The target was bacterial maltose O-acetyltransferase.

Target sequence: MKSLLVVFFSFRNYLFQEWIMYIPFFFVRKFFLKRVLGQMDVRCFVAMGVDIRNGKNISLGEGSVINKKVLLDGRGGQIQLGKNVDIAQEVNIWTLSHDPHDDYYADKGGDVFIEDYVWIASRATILPRVRLGRGCVIAAGSVVTKDVPPMTIVAGVPARKIGQRGSQLKYTFNYQPWFR

Starting minibinder sequence: SELEKLRRAARWMLELARRRHRGEVKDEDYQKFQDEETVAAAEKYMEAGHPLGLLIAAIGFLVAISPRLSEEQVEAAAEALRKAFEEAYEEESQ

Predicted complex (target, then binder):
Amino acid sequence: MKSLLVVFFSFRNYLFQEWIMYIPFFFVRKFFLKRVLGQMDVRCFVAMGVDIRNGKNISLGEGSVINKKVLLDGRGGQIQLGKNVDIAQEVNIWTLSHDPHDDYYADKGGDVFIEDYVWIASRATILPRVRLGRGCVIAAGSVVTKDVPPMTIVAGVPARKIGQRGSQLKYTFNYQPWFR
Amino acid sequence: SELEKLRRAARWMLELARRRHRGEVKDEDYQKFQDEETVAAAEKYMEAGHPLGLLIAAIGFLVAISPRLSEEQVEAAAEALRKAFEEAYEEESQ
Repeated sequence: MKSLLVVFFSFRNYLFQEWIMYIPFFFVRKFFLKRVLGQMDVRCFVAMGVDIRNGKNISLGEGSVINKKVLLDGRGGQIQLGKNVDIAQEVNIWTLSHDPHDDYYADKGGDVFIEDYVWIASRATILPRVRLGRGCVIAAGSVVTKDVPPMTIVAGVPARKIGQRGSQLKYTFNYQPWFR
Repeated sequence: SELEKLRRAARWMLELARRRHRGEVKDEDYQKFQDEETVAAAEKYMEAGHPLGLLIAAIGFLVAISPRLSEEQVEAAAEALRKAFEEAYEEESQ
């Protein structure tokens, strides 16, 4: 009985990840995404092939854009995106990890909070239990292990402050491309 | 009209499935139906669970898988979906 339920949910997840997420018409993907994600506000965009794990823990605020090959792993905690967040290609956001010091390989995950107007550039990695403050910028290829203050630009592995953002944040996203 | 926009979209998406199967799709072809009114109409019918909305989603699915199918499979699926859509369209438009 339990194995039949596991098979059913595995197949459903397979259909979503391998078929539905590759439909090249976002309005079709959006219909299914609104039912998979915990929250999906207006004017969001999620590219084809974005990897969503435990979508019920994932919330997308107004106008947020998730580009190709991004991983959103909500298995270890919540991923909450604010308004007008831009997540560039191949970014990985993790909420599940393990304690390297635990004799039993215990889980050591936690929530990731991404405030309004945050820009995460290509191939960055965000580790569990991190809050990215409003308007901060994560430079390409960075590994973020700690909270980032608002309007701060960080870079590197591990990421460190390299500057301050000067934008007045007077934009709102309405990115609705075809075949992305 | 809203229904006519859906009909044109369905026909275009069916042809796109064939062209994509053949490797004949260009970037500018993807831009042709970025009409907000057409997308809004499709979303309305899909959210309502209307046959026309479900058929649009199914045609979208065919576009996604068409490179993995044989030509015979694409043509059979496209013709079946075309007939189903036109039948549902005639019913809704009477």

All structures and binding outcomes described here were predicted by computation, and none was measured in an assay.

The first candidate changed binder glutamate 71 to proline and was predicted to bind the target about as effectively as the starting design. Position 71 lay in helix 5, where neither side chain made a lasting contact with the target, which probably explained the lack of effect. The starting design remained the current lead.

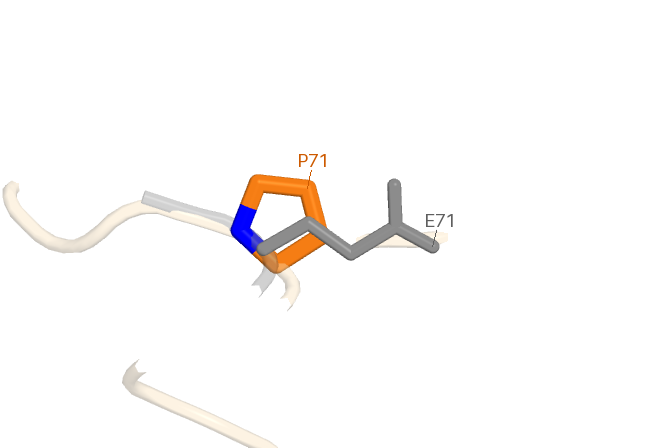
Glutamate 71 to proline, with the old side chain in gray and the new one in orange; target residues, blue in close-ups, were too distant to be drawn here. Here and below, any dashes link polar atoms that lie close in one sampled model; the text goes by what most predictions agree on, which may be fewer bonds.

Given the substitution of glutamine 34 to phenylalanine, the next candidate was expected to surpass the current lead in binding. The glutamine, in a binder loop, had rested against target Trp178. Phenylalanine kept that contact and also reached target Phe25 and Phe27, suggesting that a nonpolar ring suited this aromatic cluster better than a polar amide. The substitution was carried forward.

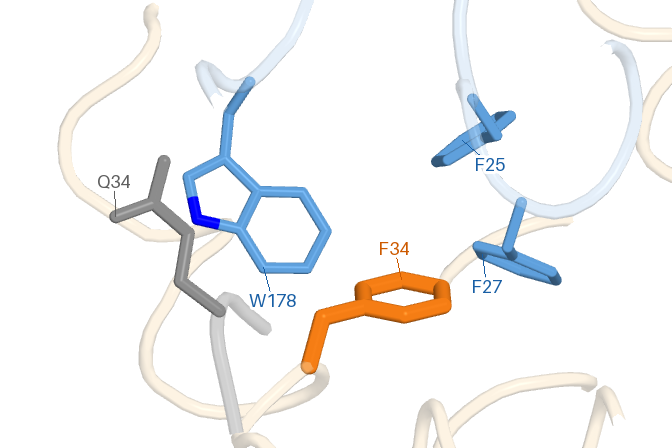
Glutamine 34 to phenylalanine, with the old binder laid onto the new pose beside target Phe25, Phe27 and Trp178.

Changing phenylalanine 34 to leucine left the binder's modelled hold on the target neither tighter nor looser. Leucine still lay against target Phe27 and Trp178 but no longer reached Phe25. A sizeable hydrophobic side chain therefore seemed sufficient at this loop position, even without a ring. The current lead kept Phe34.

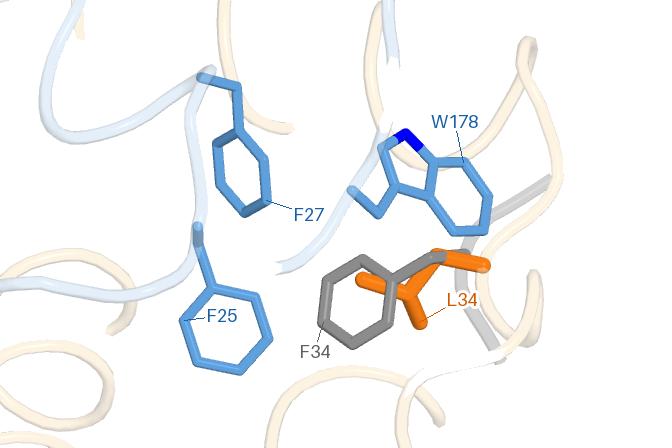
Phenylalanine 34 to leucine, shown with target Phe25, Phe27 and Trp178.

Alanine 64 to valine was predicted to render the binder less potent at binding than the current lead. The alanine, in helix 4, had set its methyl group against target Ile23, whereas the valine candidate could not be placed reliably on the target. A branched side chain may have been too bulky for so close an approach. Ala64 was retained.

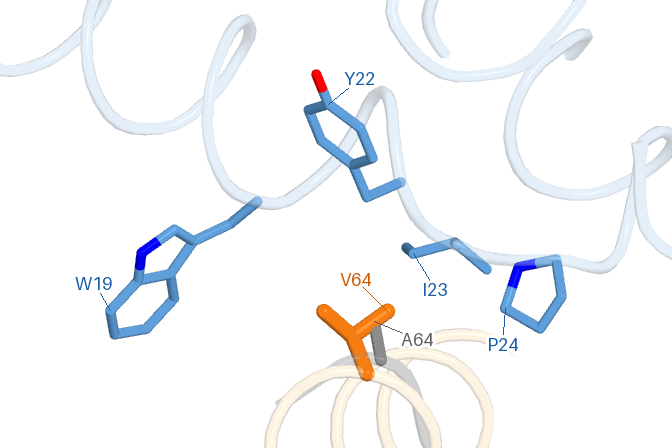
Alanine 64 to valine, shown with target Trp19, Tyr22, Ile23 and Pro24.

With tyrosine 30 changed to leucine, the binder was computed to bind the target less readily. From helix 2, the tyrosine had spanned target Trp178 and Phe179, while leucine reached only Phe179. Binder Gln31 picked up a contact with target Trp178, but this apparently did not replace what the broad aromatic ring had provided. The candidate was set aside.

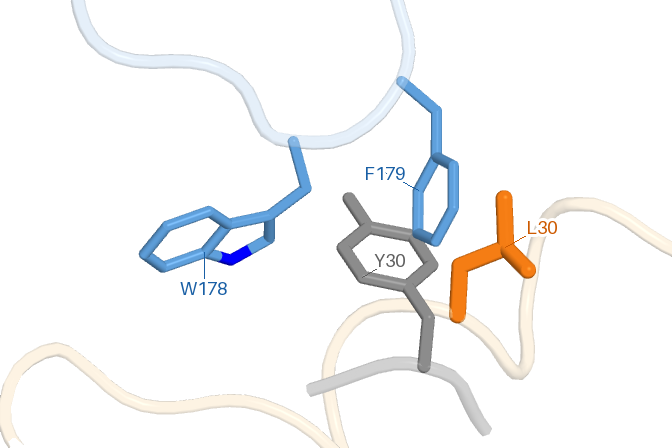
Tyrosine 30 to leucine, shown with target Trp178 and Phe179.

As a variant of the current lead, the candidate carrying glutamate 43 to arginine was a far weaker predicted binder. The glutamate, in helix 3, had lain against target Phe27 and formed a salt bridge with target Lys30. No trustworthy arrangement of the complex emerged with arginine. Reversing the charge would be expected to turn attraction to the lysine into repulsion, a plausible cause of the large loss. Glu43 stayed.

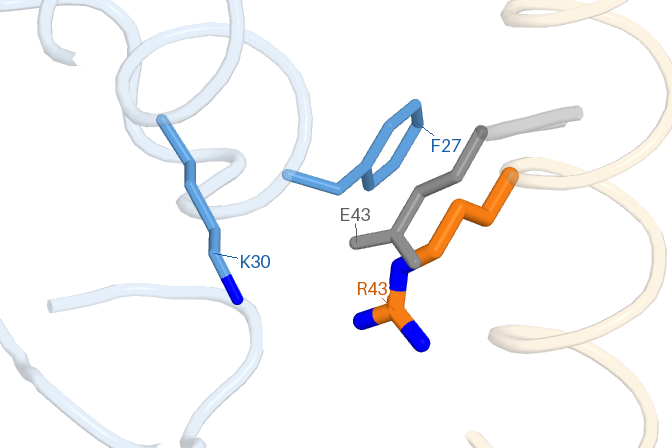
Glutamate 43 to arginine, shown with target Phe27 and Lys30.

Given isoleucine 56 to phenylalanine, the candidate was expected to fall short of the current lead in binding. The isoleucine, in helix 4, had been among the binder side chains surrounding target Phe27. With phenylalanine, the binder's position on the target was uncertain, so new contacts could not be assigned. The larger, rigid ring may have crowded an already filled space. Ile56 was kept.

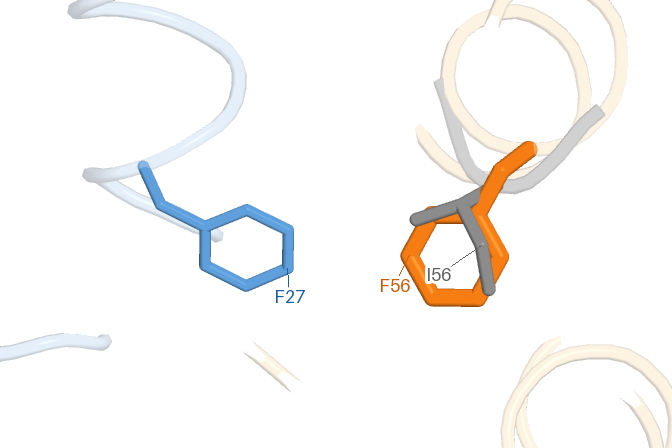
Isoleucine 56 to phenylalanine, shown with target Phe27.

Changing tyrosine 30 to valine loosened the binder's predicted hold on the target. Like leucine, valine kept the contact with target Phe179 and gave up that with Trp178. In addition, binder Trp12 parted from target Phe25, and binder Val63 from target Pro24. Both aliphatic replacements thus suggested that position 30 needed the reach or flat face of a ring. The current lead was unchanged.

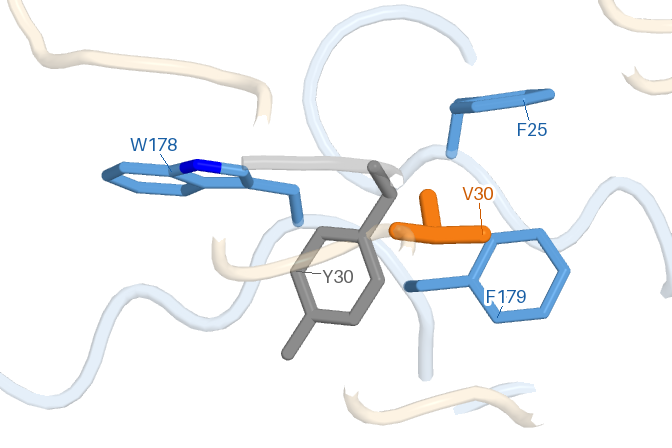
Tyrosine 30 to valine, shown with target Phe25, Trp178 and Phe179.

Glycine 60 to alanine was predicted to make the binder more potent at binding than the current lead. The glycine, in helix 4, had only grazed target Ile23, Pro24 and Phe25. Alanine settled against target Phe25 and Val28, although binder Val63 lost its contact with target Pro24. The added methyl group probably filled a small hydrophobic gap, and it may also have steadied the helix, since alanine favors helical structure more than glycine does. This candidate became the current lead.

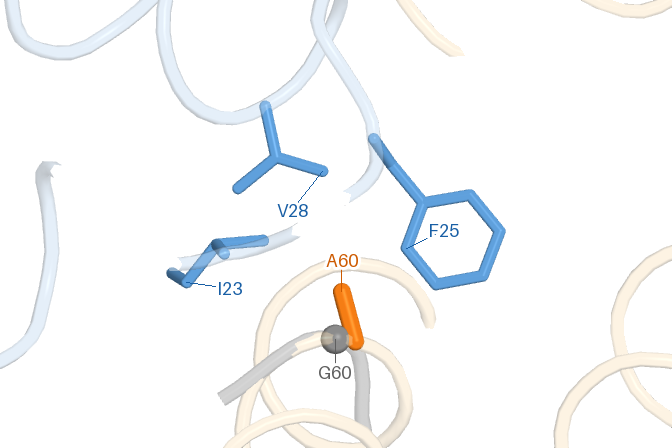
Glycine 60 to alanine, shown with target Ile23, Phe25 and Val28.

With glutamate 43 changed to arginine in the lead that now carried Ala60, the binder was computed to bind far less readily. The glutamate had still bridged to target Lys30 and leaned on target Phe27, and the arginine candidate again lacked a dependable binding geometry. The repeated loss supported the inference that a positive charge was poorly suited beside the target lysine. The substitution was not adopted.

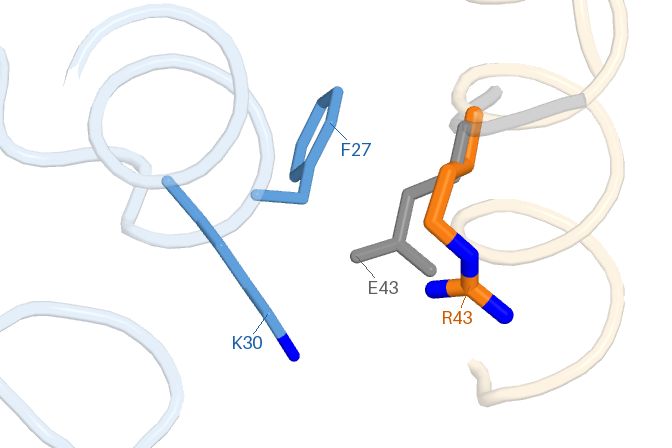
Glutamate 43 to arginine, shown with target Phe27 and Lys30.

The candidate carrying alanine 64 to glycine was modelled as about as effective a binder as the current lead. Removing the methyl group ended the contact with target Ile23 and left only a glancing approach to target Pro24. Taken with the valine result, this suggested that staying small mattered more at this helix 4 position than the contact itself. The current lead kept Ala64.

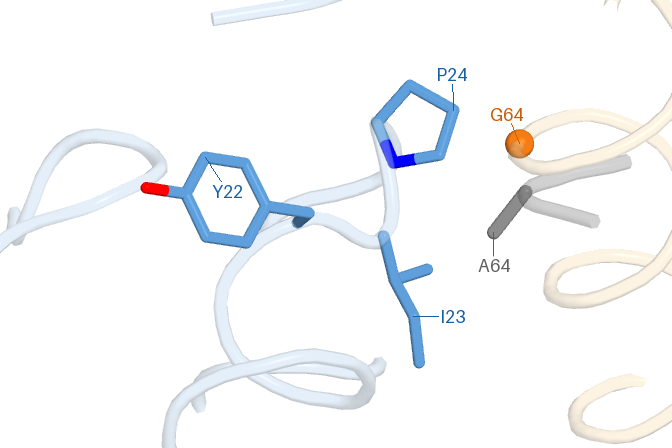
Alanine 64 to glycine, shown with target Tyr22, Ile23 and Pro24.

Given methionine 13 to isoleucine, the candidate was expected to roughly equal the current lead in binding. Either side chain reached from helix 1 to target Phe25, so the site appeared to accept both a flexible and a branched hydrophobic residue. Binder Tyr30 gained a contact with target Phe25, and binder Val63 regained target Pro24, without evident benefit. Met13 was retained.

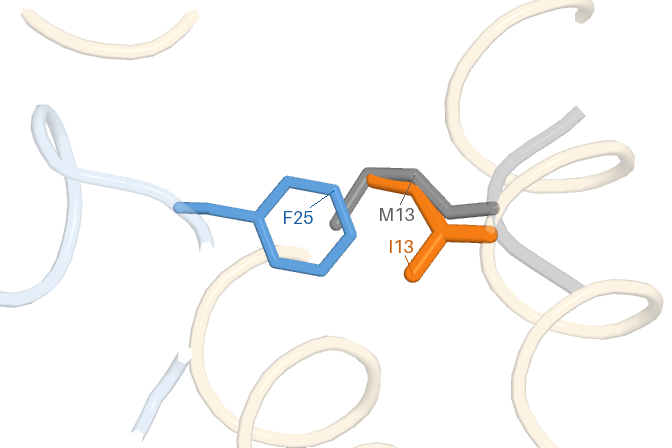
Methionine 13 to isoleucine, shown with target Phe25.

Changing aspartate 35 to valine made the binder's computed hold on the target looser. The aspartate, in a loop, had merely brushed target Trp178, and valine made no persistent target contact. Elsewhere, binder Leu16 lost its contact with target Phe25. These small differences did not clearly explain the result, although a branched, nonpolar residue may have altered the shape of the loop. The candidate was dropped.

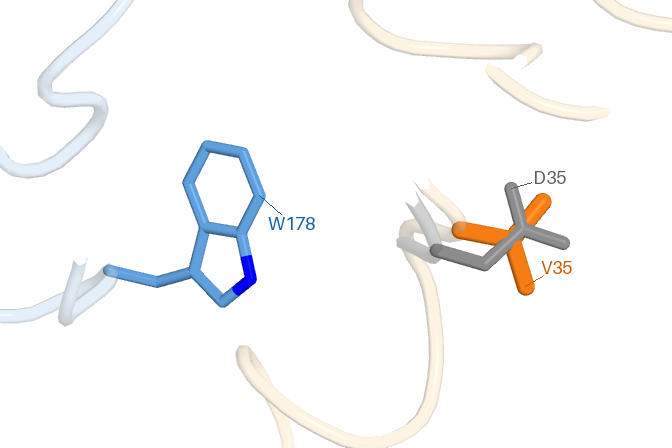
Aspartate 35 to valine, shown with target Trp178.

Phenylalanine 34 to tyrosine was predicted to leave the binder about as potent at binding as the current lead. Tyrosine stayed against target Phe27 and Trp178 and formed a hydrogen bond to the backbone of target Phe26. Target Phe25 lost its contacts with binder residues 34 and 16 but met binder Phe33. The gains and losses may have cancelled out, and Phe34 remained in place.

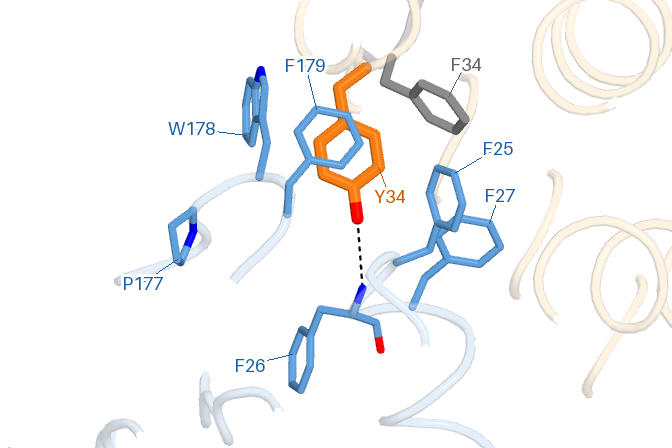
Phenylalanine 34 to tyrosine, shown with target Phe25, Phe26, Phe27, Pro177, Trp178 and Phe179.

With phenylalanine 61 changed to tyrosine, the binder was expected to bind the target less readily. Both rings lay against target Trp19 and Ile23 from helix 4. However, binder Ile65 lost contact with target Trp19, as did binder Leu16 with target Phe25. The polar hydroxyl group may have fitted poorly in this hydrophobic patch and shifted the surrounding packing. Phe61 was kept.

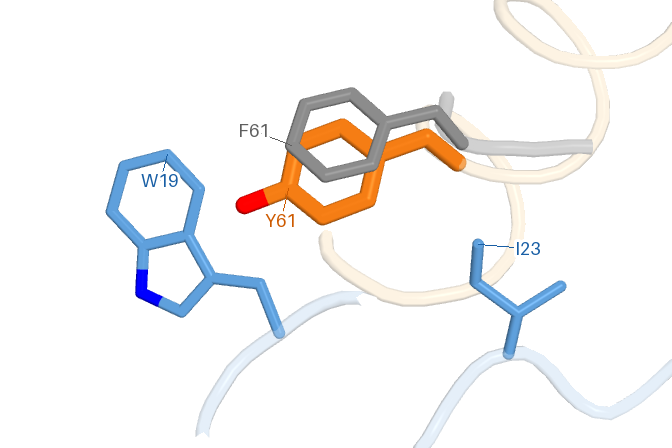
Phenylalanine 61 to tyrosine, shown with target Trp19 and Ile23.

As a variant of the current lead, the candidate carrying phenylalanine 33 to valine was a stronger predicted binder. Neither residue at this helix 2 position touched the target consistently, but the interface rearranged. Target Trp178 gained contacts with binder Trp12, Val25 and Tyr30 and lost those with binder Phe34 and Val39, while binder Leu16 parted from target Phe25. The benefit thus appeared indirect, perhaps because the smaller side chain let the binder seat the target tryptophan differently. The substitution was carried forward.

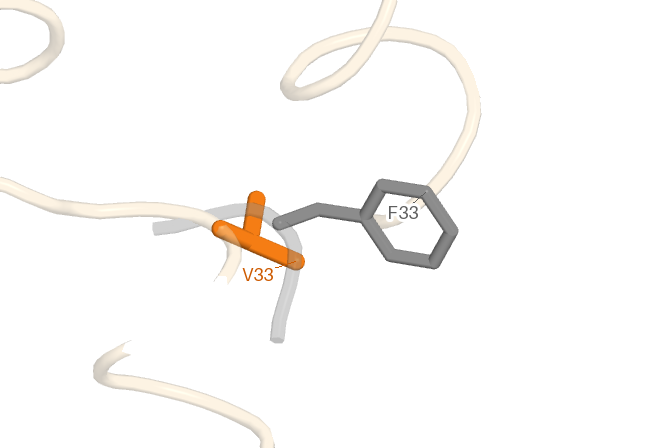
Phenylalanine 33 to valine, with no target residue near enough to be drawn.

Given alanine 57 to isoleucine, the candidate was expected to surpass the current lead in binding. The alanine, in helix 4, had scarcely reached target Val28. Isoleucine fitted against Val28, Phe31 and Phe32, which formed a hydrophobic face on a target helix. The longer side chain probably buried nonpolar surface that alanine had left uncovered. This candidate became the current lead.

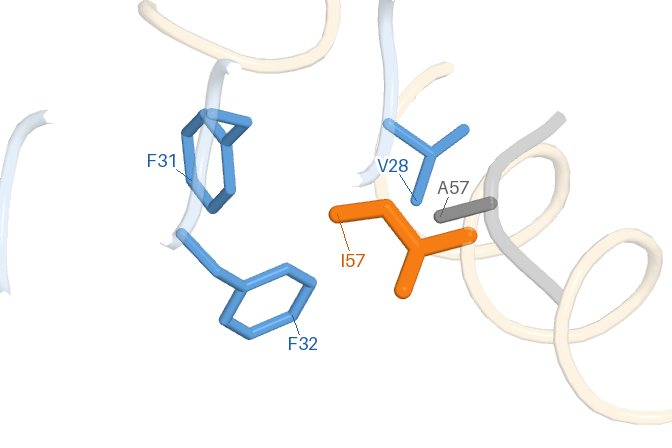
Alanine 57 to isoleucine, shown with target Val28, Phe31 and Phe32.

The best design overall combined glutamine 34 to phenylalanine, glycine 60 to alanine, phenylalanine 33 to valine and alanine 57 to isoleucine. It was predicted to bind far better than the starting design, and its interface was modelled with confidence.

Final sequence: SELEKLRRAARWMLELARRRHRGEVKDEDYQKVFDEETVAAAEKYMEAGHPLGLLIIAIAFLVAISPRLSEEQVEAAAEALRKAFEEAYEEESQ

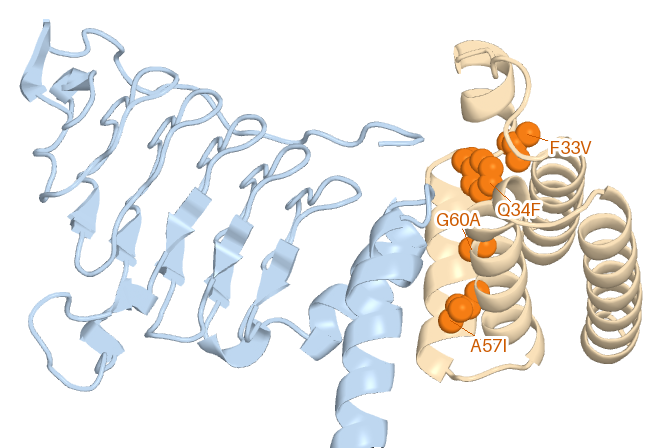
The whole final complex, with the target in pale blue, the binder in pale orange and the side chains that differ from the start as orange spheres.

Against this target, the predictions favored a largely hydrophobic binding face with side chains sized to the available space. In the final model, target Phe27 was surrounded by binder Phe34, Val39, Ala42, Glu43, Met46 and Ile56, and target Phe25 by binder Trp12, Met13, Phe34, Ala60 and Val63. Binder Ile57 and Met46 covered the target helix around Val28 and Phe31, binder Phe61, Ile65 and Arg68 met target Trp19, and binder Tyr30 spanned target Trp178 and Phe179. Binder Glu43 and Glu47 added salt bridges to target Lys30 and Arg35, respectively.

On the binder, the predictions favored a large, mostly nonpolar residue at position 34, where phenylalanine, leucine and tyrosine were comparable. They also favored isoleucine over alanine at 57, alanine over glycine at 60, tyrosine at 30, glutamate at 43 and, apparently indirectly, valine over phenylalanine at 33. Position 13 accepted methionine or isoleucine, and position 64 alanine or glycine. They disfavored smaller aliphatic residues at 30, valine at 35, a ring hydroxyl at 61, the extra bulk of phenylalanine at 56 or valine at 64 and, most strongly, a positively charged arginine at 43 beside target Lys30.